# Minibinder design against a bacterial nuclear transport factor 2 family protein

Target sequence: MRPTVETLIKQAYTAFNNRDIDAVLMLMTPDVHWPNGWEGGYVEGHDDVRAYWTRQWKELDPYVQPISIHQREDEKIVVNVRQQVKDKHGKPLFNGMVKHIYTIESGLIKSMEIEY

Starting binder, 73 residues: MADEETREEARAEIREELPRALEEWREEIRRNAERPRGQPPDRTAFRRFLDVVDLAEEYGIDDYLEQEAPSFG

Predicted complex (target, then binder):
Amino acid sequence: MRPTVETLIKQAYTAFNNRDIDAVLMLMTPDVHWPNGWEGGYVEGHDDVRAYWTRQWKELDPYVQPISIHQREDEKIVVNVRQQVKDKHGKPLFNGMVKHIYTIESGLIKSMEIEY
Amino acid sequence: MADEETREEARAEIREELPRALEEWREEIRRNAERPRGQPPDRTAFRRFLDVVDLAEEYGIDDYLEQEAPSFG
Repeated sequence: MRPTVETLIKQAYTAFNNRDIDAVLMLMTPDVHWPNGWEGGYVEGHDDVRAYWTRQWKELDPYVQPISIHQREDEKIVVNVRQQVKDKHGKPLFNGMVKHIYTIESGLIKSMEIEY
Repeated sequence: MADEETREEARAEIREELPRALEEWREEIRRNAERPRGQPPDRTAFRRFLDVVDLAEEYGIDDYLEQEAPSFG
């Protein structure tokens, strides 16, 4: 896996955890295909991703931590993620593992898929 | 004594309800994926799950933290 791709992925999680939407979106293609894991379905493009995360953070306080990152033979990037999620009042709700599967295009995140 | 036995029965019920409430929420997520454009998602099961978690915490149950959750991100 290229070091620039590993850095890109780590930067995306850091920016998300800092609630820096603009920083995350700069790492994504304009037509990014992103799963709405909380409510269902997918969102398309920067405006829809921003709206989705804005809605999510009104209800939840997630912290998503990349534990391992590796490239599959099909060149997709597999990230094992620990997610520690609290409600708006700081009450812990979840502390568990999930997989995020990324497709990279021209050095940017093109899409993500969730694997449980 | 009776209070302790009643609390243990409630804990057992809550421990059974947690995975059920989570699965109902997962089903809601699947249904929401097929909703018409412009329709807001249903969050009834999500809200119900949060209520069960609140009850679990009240009874000193914390193993809900290890349940597989929908992805947030």

The site included the target's W38 and E39 loop, a helix bearing Y52 through E59, and strands bearing Q83, F94 and H100. The binder's first two helices lay against target W38, E39, L60, L93 and F94, while its tail reached toward target W34 and W53. All structures and binding outcomes here were computed, and none was measured.

Each mutant was made from the running best and compared with it. Changed positions always belong to the binder.

## Mutant 1

In the computational screen, W to Y at position 25, R to L at 35 and F to M at 46 were together predicted to weaken binding. Y25 traded packing on target F94 for a hydrogen bond to the target W38 backbone. M46 kept target W38 but lost L60, and L35 made no lasting contact. Reduced hydrophobic packing may have been the cost.

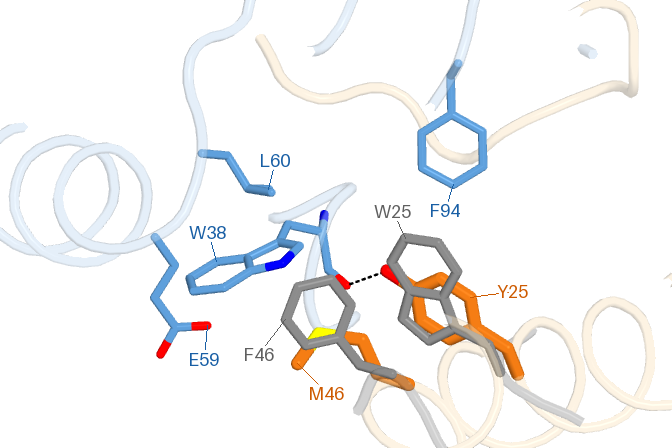
F to M at 46 and W to Y at 25 near target W38, L60 and F94, with old side chains gray, new ones orange and target residues blue. Here and below, any dashes link polar atoms that lie close in one sampled model; the text counts only contacts that most of the models share.

## Mutant 2

Introducing D to N at position 54 left predicted affinity about the same. D54 had formed a salt bridge with target K91 while sitting near the like-charged target D87. Neutral N54 hydrogen bonded to K91 instead, so the lost attraction and relieved repulsion may have cancelled. The starting design remained the running best.

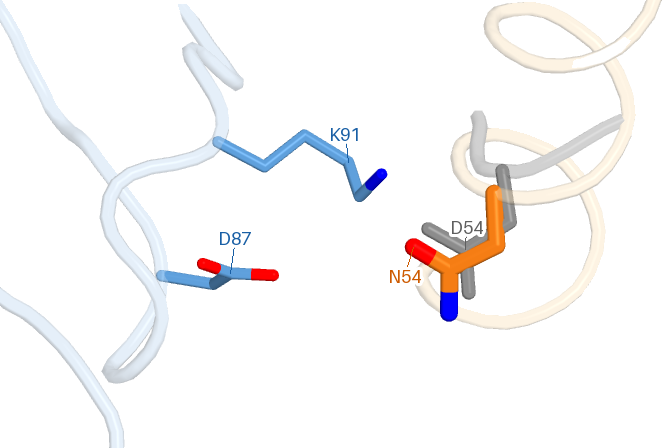
D to N at 54 beside target D87 and K91.

## Mutant 3

When F to L at position 72 was applied, predicted binding rose sharply, and this became the running best. The tail leucine packed on the same target residues as the phenylalanine: W38, Q56, L60, P62, V85 and F94. Its backbone gained hydrogen bonds to target G37, W38 and Y52. The smaller, still hydrophobic side chain probably let the tail settle more comfortably into this pocket.

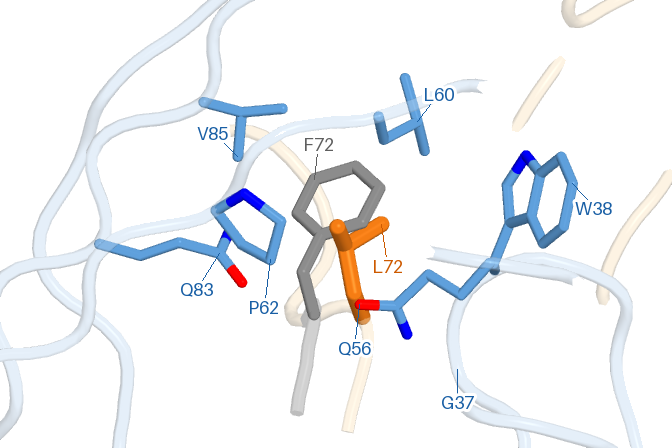
F to L at 72 among target W38, Q56, L60, P62 and V85.

## Mutant 4

Binding with E to D at position 57 was predicted to hold roughly steady. The shorter acid in helix 2 still touched target K91 but no longer formed a salt bridge, suggesting that this pairing contributed little. The change was not kept.

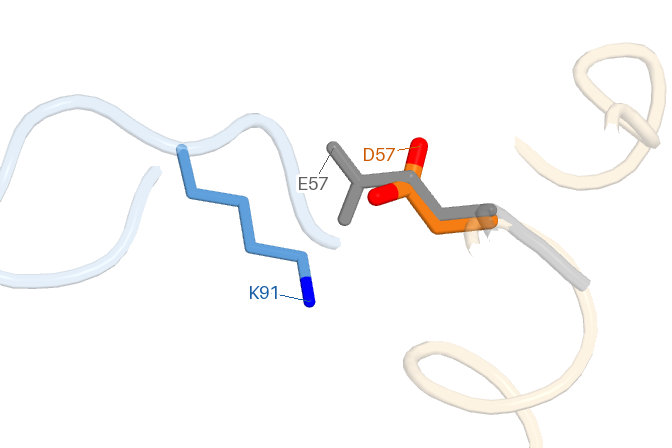
E to D at 57 beside target K91.

## Mutant 5

Substituting R to K at position 43, S to D at 71 and L to F at 72 reduced predicted affinity. K43 preserved the salt bridge to target E39, and D71 preserved the hydrogen bond to target H100. F72 kept leucine's backbone bonds but lost packing on target Q56 and P62. Given mutant 3, the ring's return was the likeliest cause, and those backbone bonds alone did not seem to explain leucine's advantage.

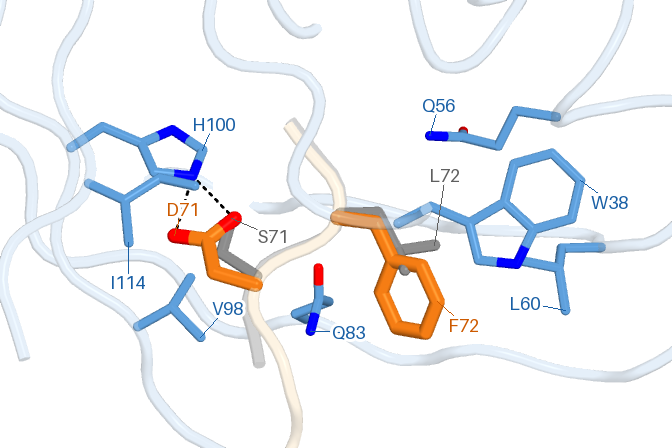
L to F at 72 and S to D at 71 near target W38, Q56, L60 and H100.

## Mutant 6

The screen predicted that N to S at position 32, Y to M at 64 and L to T at 72 would weaken binding. S32 still bonded to the target E39 backbone, while M64 lost tyrosine's contact with target L93. T72 formed hydrogen bonds with target Q56 and Q83 but stopped packing on L60, P62 and V85. A small polar residue probably underfilled the pocket.

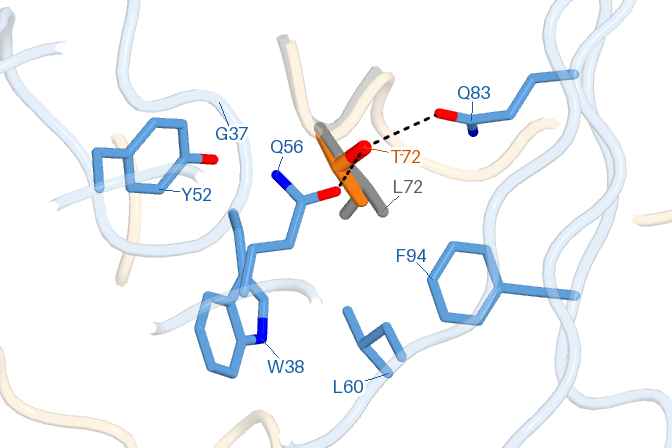
L to T at 72 near target W38, Q56, L60 and Q83.

## Mutant 7

Introducing I to Y at position 29, L to Y at 72 and G to F at 73 greatly decreased predicted affinity. Y29 packed along target G37 through G40, and F73 reached target Y13, F16 and neighbouring residues. However, the tail lost backbone hydrogen bonds to target G37, W38, Y52 and W53. The added rings may have crowded it out of position despite the extra packing.

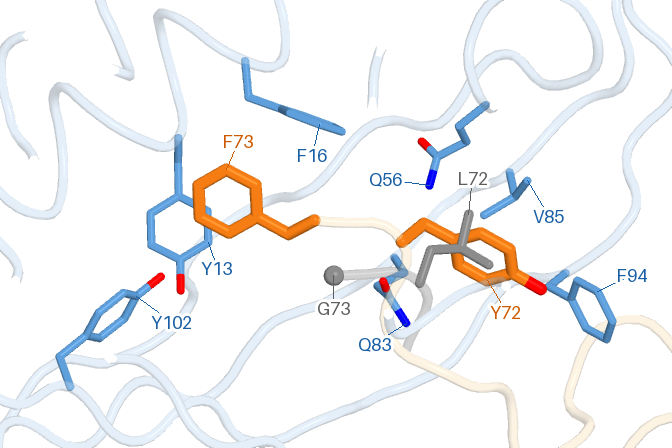
L to Y at 72 and G to F at 73 among target Y13, F16, Q56 and F94.

## Mutant 8

With P to G at position 41, A to P at 69 and S to D at 71 applied, modelled binding went down. G41 nearly lost proline's contact with target E39. P69 extended its packing from target F94 to N95 and G96, and D71 kept serine's partners. Removing one proline and adding another may have altered the flexibility of both loops unfavorably.

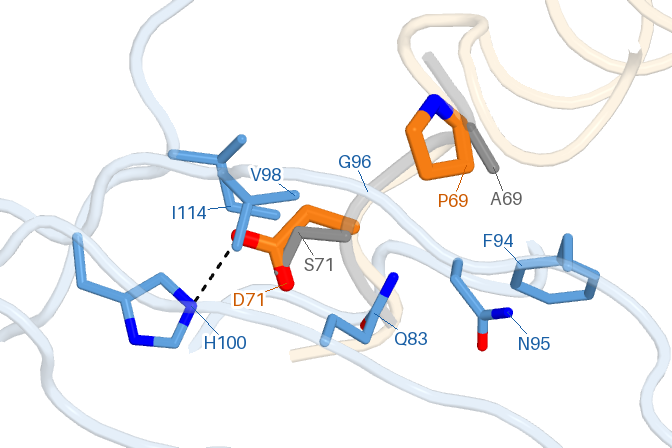
S to D at 71 and A to P at 69 near target F94, G96, V98 and H100.

## Mutant 9

Binding with N to V at position 32, R to N at 47 and L to G at 65 was predicted to worsen substantially. V32 touched target G40 but could not replace asparagine's hydrogen bond to the target E39 backbone. N47 lost the salt bridge to target E59. G65 bonded to the target N95 backbone, though glycine can destabilize a helix. Any of these could have contributed.

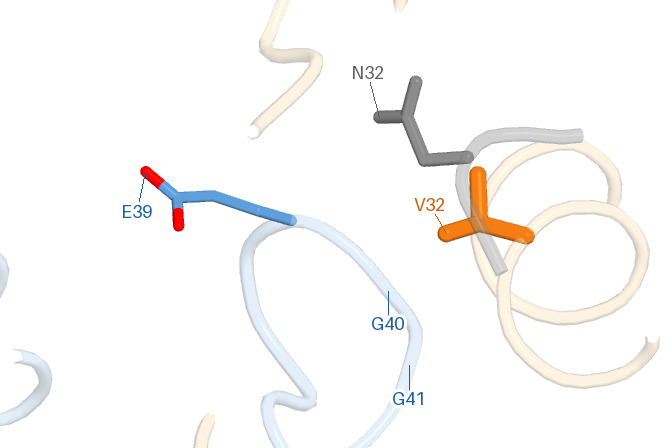
N to V at 32 beside target E39, G40 and G41.

## Mutant 10

The combination of A to L at position 33, P to Y at 41 and P to S at 70 strongly reduced predicted affinity. L33 packed on target G41 instead of G40, Y41 added a hydrogen bond to target N36, and S70 kept the backbone bond to target Q83. Binder L72 lost target F94. These modest shifts did not explain the drop, although removing two prolines may have loosened the loops.

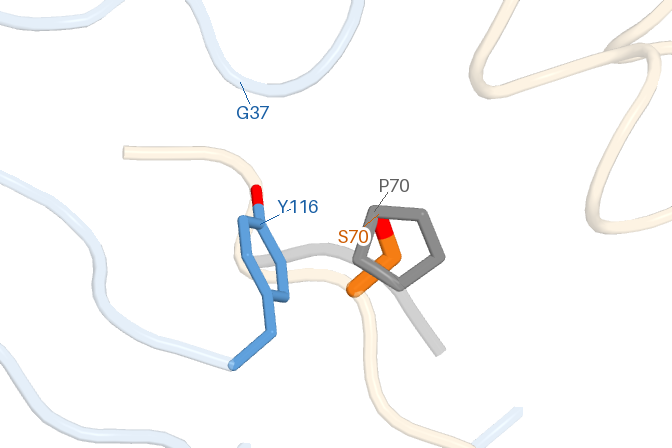
P to S at 70 with target G37 and Y116.

## Mutant 11

In the screen, I to P at position 29, R to E at 35 and R to E at 43 were predicted to weaken binding severely. The binder could not be placed reliably, so its new contacts were unknown. Proline may have disrupted helix 1. The acids replaced arginines that had bonded to the target G40 backbone and paired with target E39, an acid that could repel them.

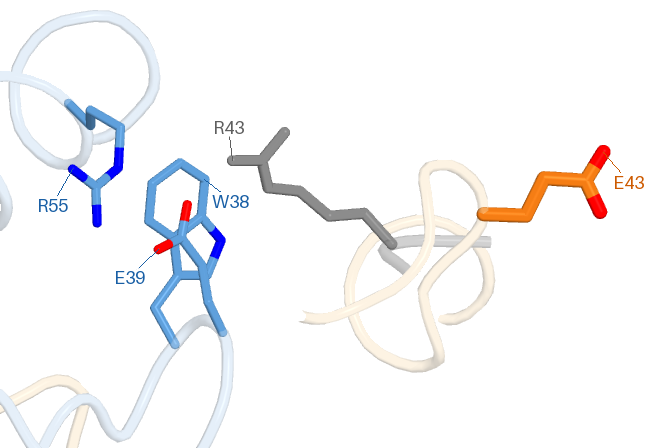
R to E at 43 with target W38, E39 and R55.

## Mutant 12

Introducing S to D at position 71 alone left modelled affinity essentially unchanged, and serine stayed. Both small polar residues packed on target V98 and I114 and hydrogen bonded to H100. This suggested that the declines in mutants 5 and 8 came from their other changes.

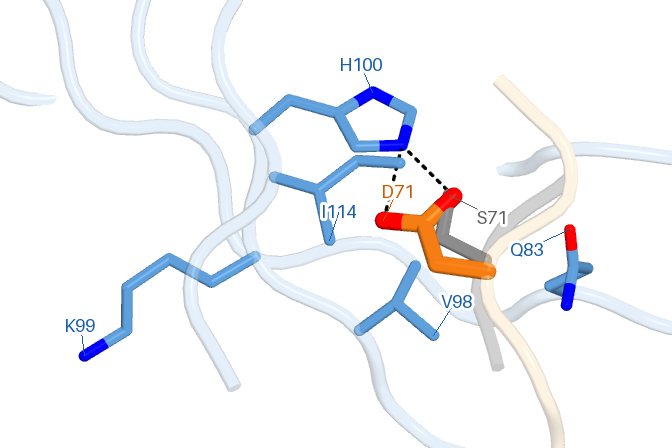
S to D at 71 beside target V98, H100 and I114.

## Mutant 13

When I to M at position 29, A to M at 33 and F to M at 49 were applied, predicted binding fell steeply. M29 and M33 increased packing along target G37 through G41. M49 lost phenylalanine's contact with target F94, as did binder W25. Although binder F46 and L50 now touched F94, they may not have made up for those losses.

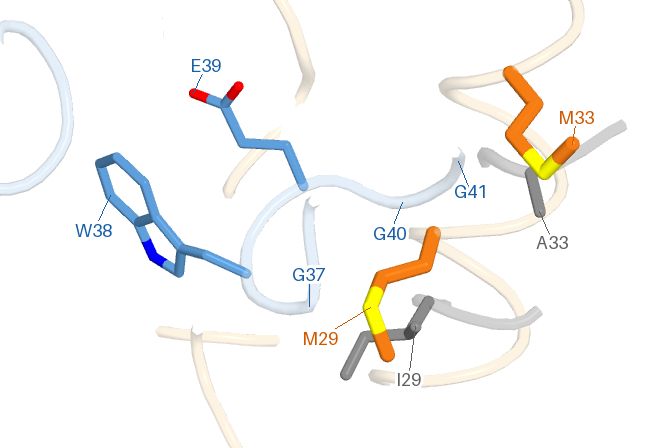
I to M at 29 and A to M at 33 along target G37 through G41.

## Mutant 14

Binding with P to R at position 41, R to K at 43 and V to I at 53 was expected to stay about level. R41 still packed on target E39, K43 retained the salt bridge to it, and I53 still packed on target L93. Each filled its predecessor's role, and none was carried forward.

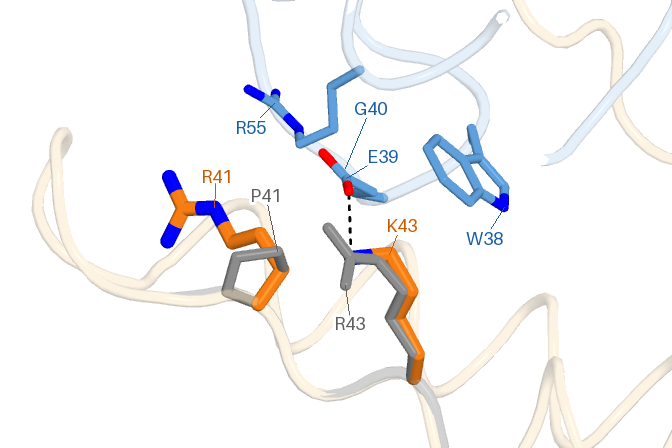
R to K at 43 and P to R at 41 near target W38, E39 and R55.

## Mutant 15

Substituting R to E at position 35, F to T at 49 and L to H at 72 greatly reduced predicted affinity. No dependable binding arrangement emerged. The changes removed an arginine that had bonded to target G40, took a ring away from target F94 and made the pocket residue polar. Each was a plausible cause.

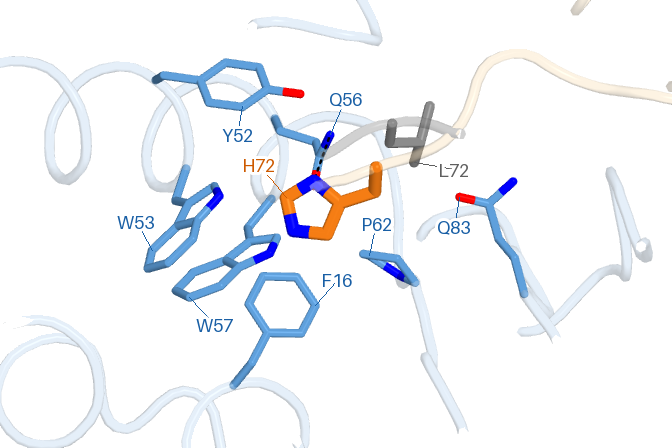
L to H at 72 with target Y52, W53, Q56 and P62.

## Mutant 16

In the screen, F to M at position 46 alone was predicted to weaken binding greatly. As in mutant 1, methionine touched target W38 but lost L60. Binder W25 also lost its hydrogen bond to the W38 backbone. A broad, rigid ring on helix 2 apparently spanned these hydrophobic residues better than a flexible chain did.

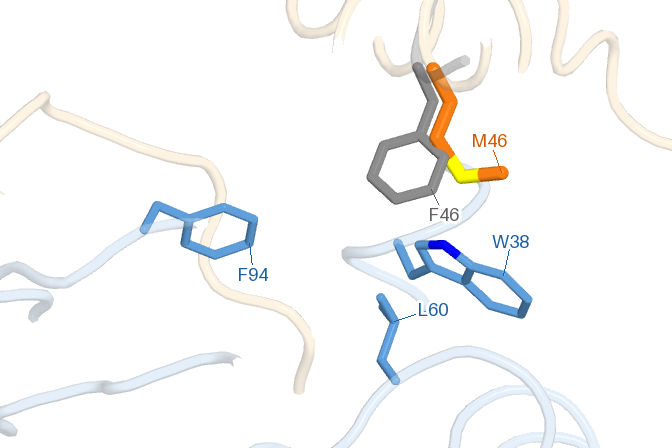
F to M at 46 near target W38, L60 and F94.

## Mutant 17

Introducing I to K at position 29, R to L at 43 and Q to T at 67 increased predicted affinity, giving a new running best. Isoleucine had only grazed the target loop, whereas K29 packed along W38, E39 and G40 and hydrogen bonded to the G37 backbone. L43 kept target W38, giving up the salt bridge to target E39 but removing a positive charge near target R55. T67 made no lasting contact, while binder E66 gained a backbone bond with target M97. The gain could not be assigned to one change.

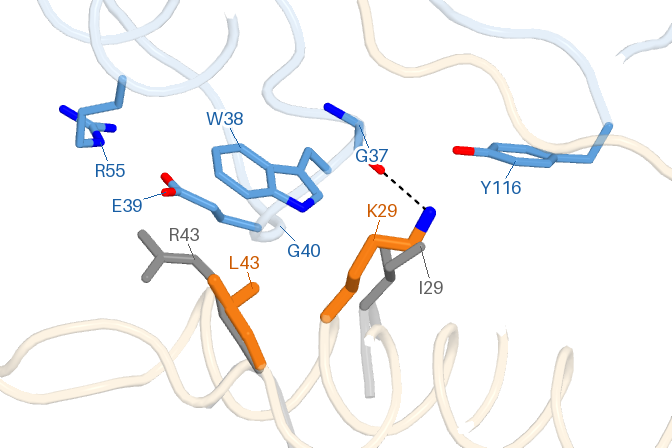
I to K at 29 and R to L at 43 near target G37, W38, E39 and R55.

## Mutant 18

When L to F at position 50 was applied, predicted binding dropped sharply, and the change was discarded. F50 packed on target L93 and F94, as leucine had. However, binder F49 lost target F94, and binder E66 lost its backbone bond with target M97. The larger ring probably displaced its neighbours.

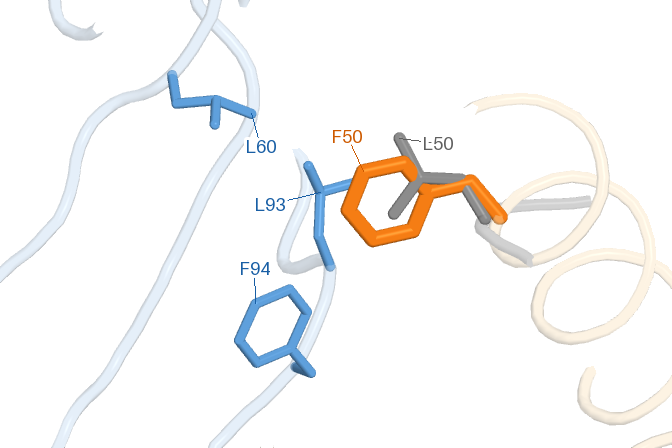
L to F at 50 near target L60, L93 and F94.

## The final design

Mutant 17 was the best overall, with a confidently modelled interface and far stronger predicted binding than the start. It carried I to K at position 29, R to L at 43, Q to T at 67 and F to L at 72.

Final sequence: MADEETREEARAEIREELPRALEEWREEKRRNAERPRGQPPDLTAFRRFLDVVDLAEEYGIDDYLETEAPSLG

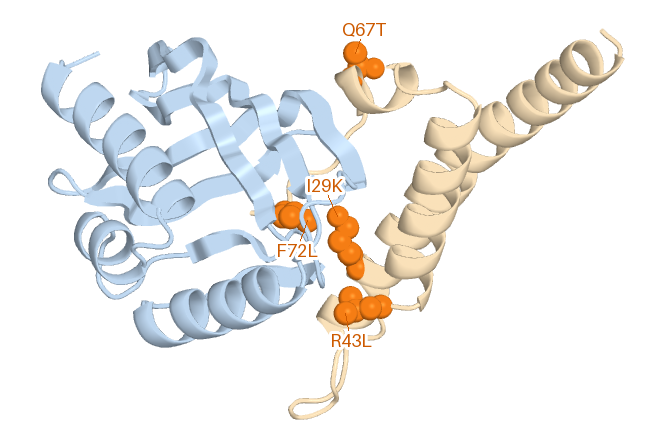
The final complex, with the target pale blue, the binder pale orange and side chains that differ from the start as orange spheres.

## What this target wants

The predictions favored well-fitted hydrophobic side chains: leucine at binder position 72 in the pocket lined by target W38, L60, P62 and V85, phenylalanine at 46 across target W38 and L60, and leucine at 50 against target L93 and F94. Keeping F49 against target F94 and a small G73 at the tail's end also appeared helpful, though these were only changed in combinations.

Along the target's G37 to G40 loop, the best model used backbone hydrogen bonds from binder W25, K29 and N32, with L43 packed on target W38. Binder position 71 accepted serine or aspartate beside target H100, and the individual salt bridges to target K91 seemed dispensable.

The predictions argued against aromatic or polar residues at binder position 72, methionine at 46 and phenylalanine at 50. With less certainty, they also disfavored proline in helix 1, acids near target E39 and replacing P70.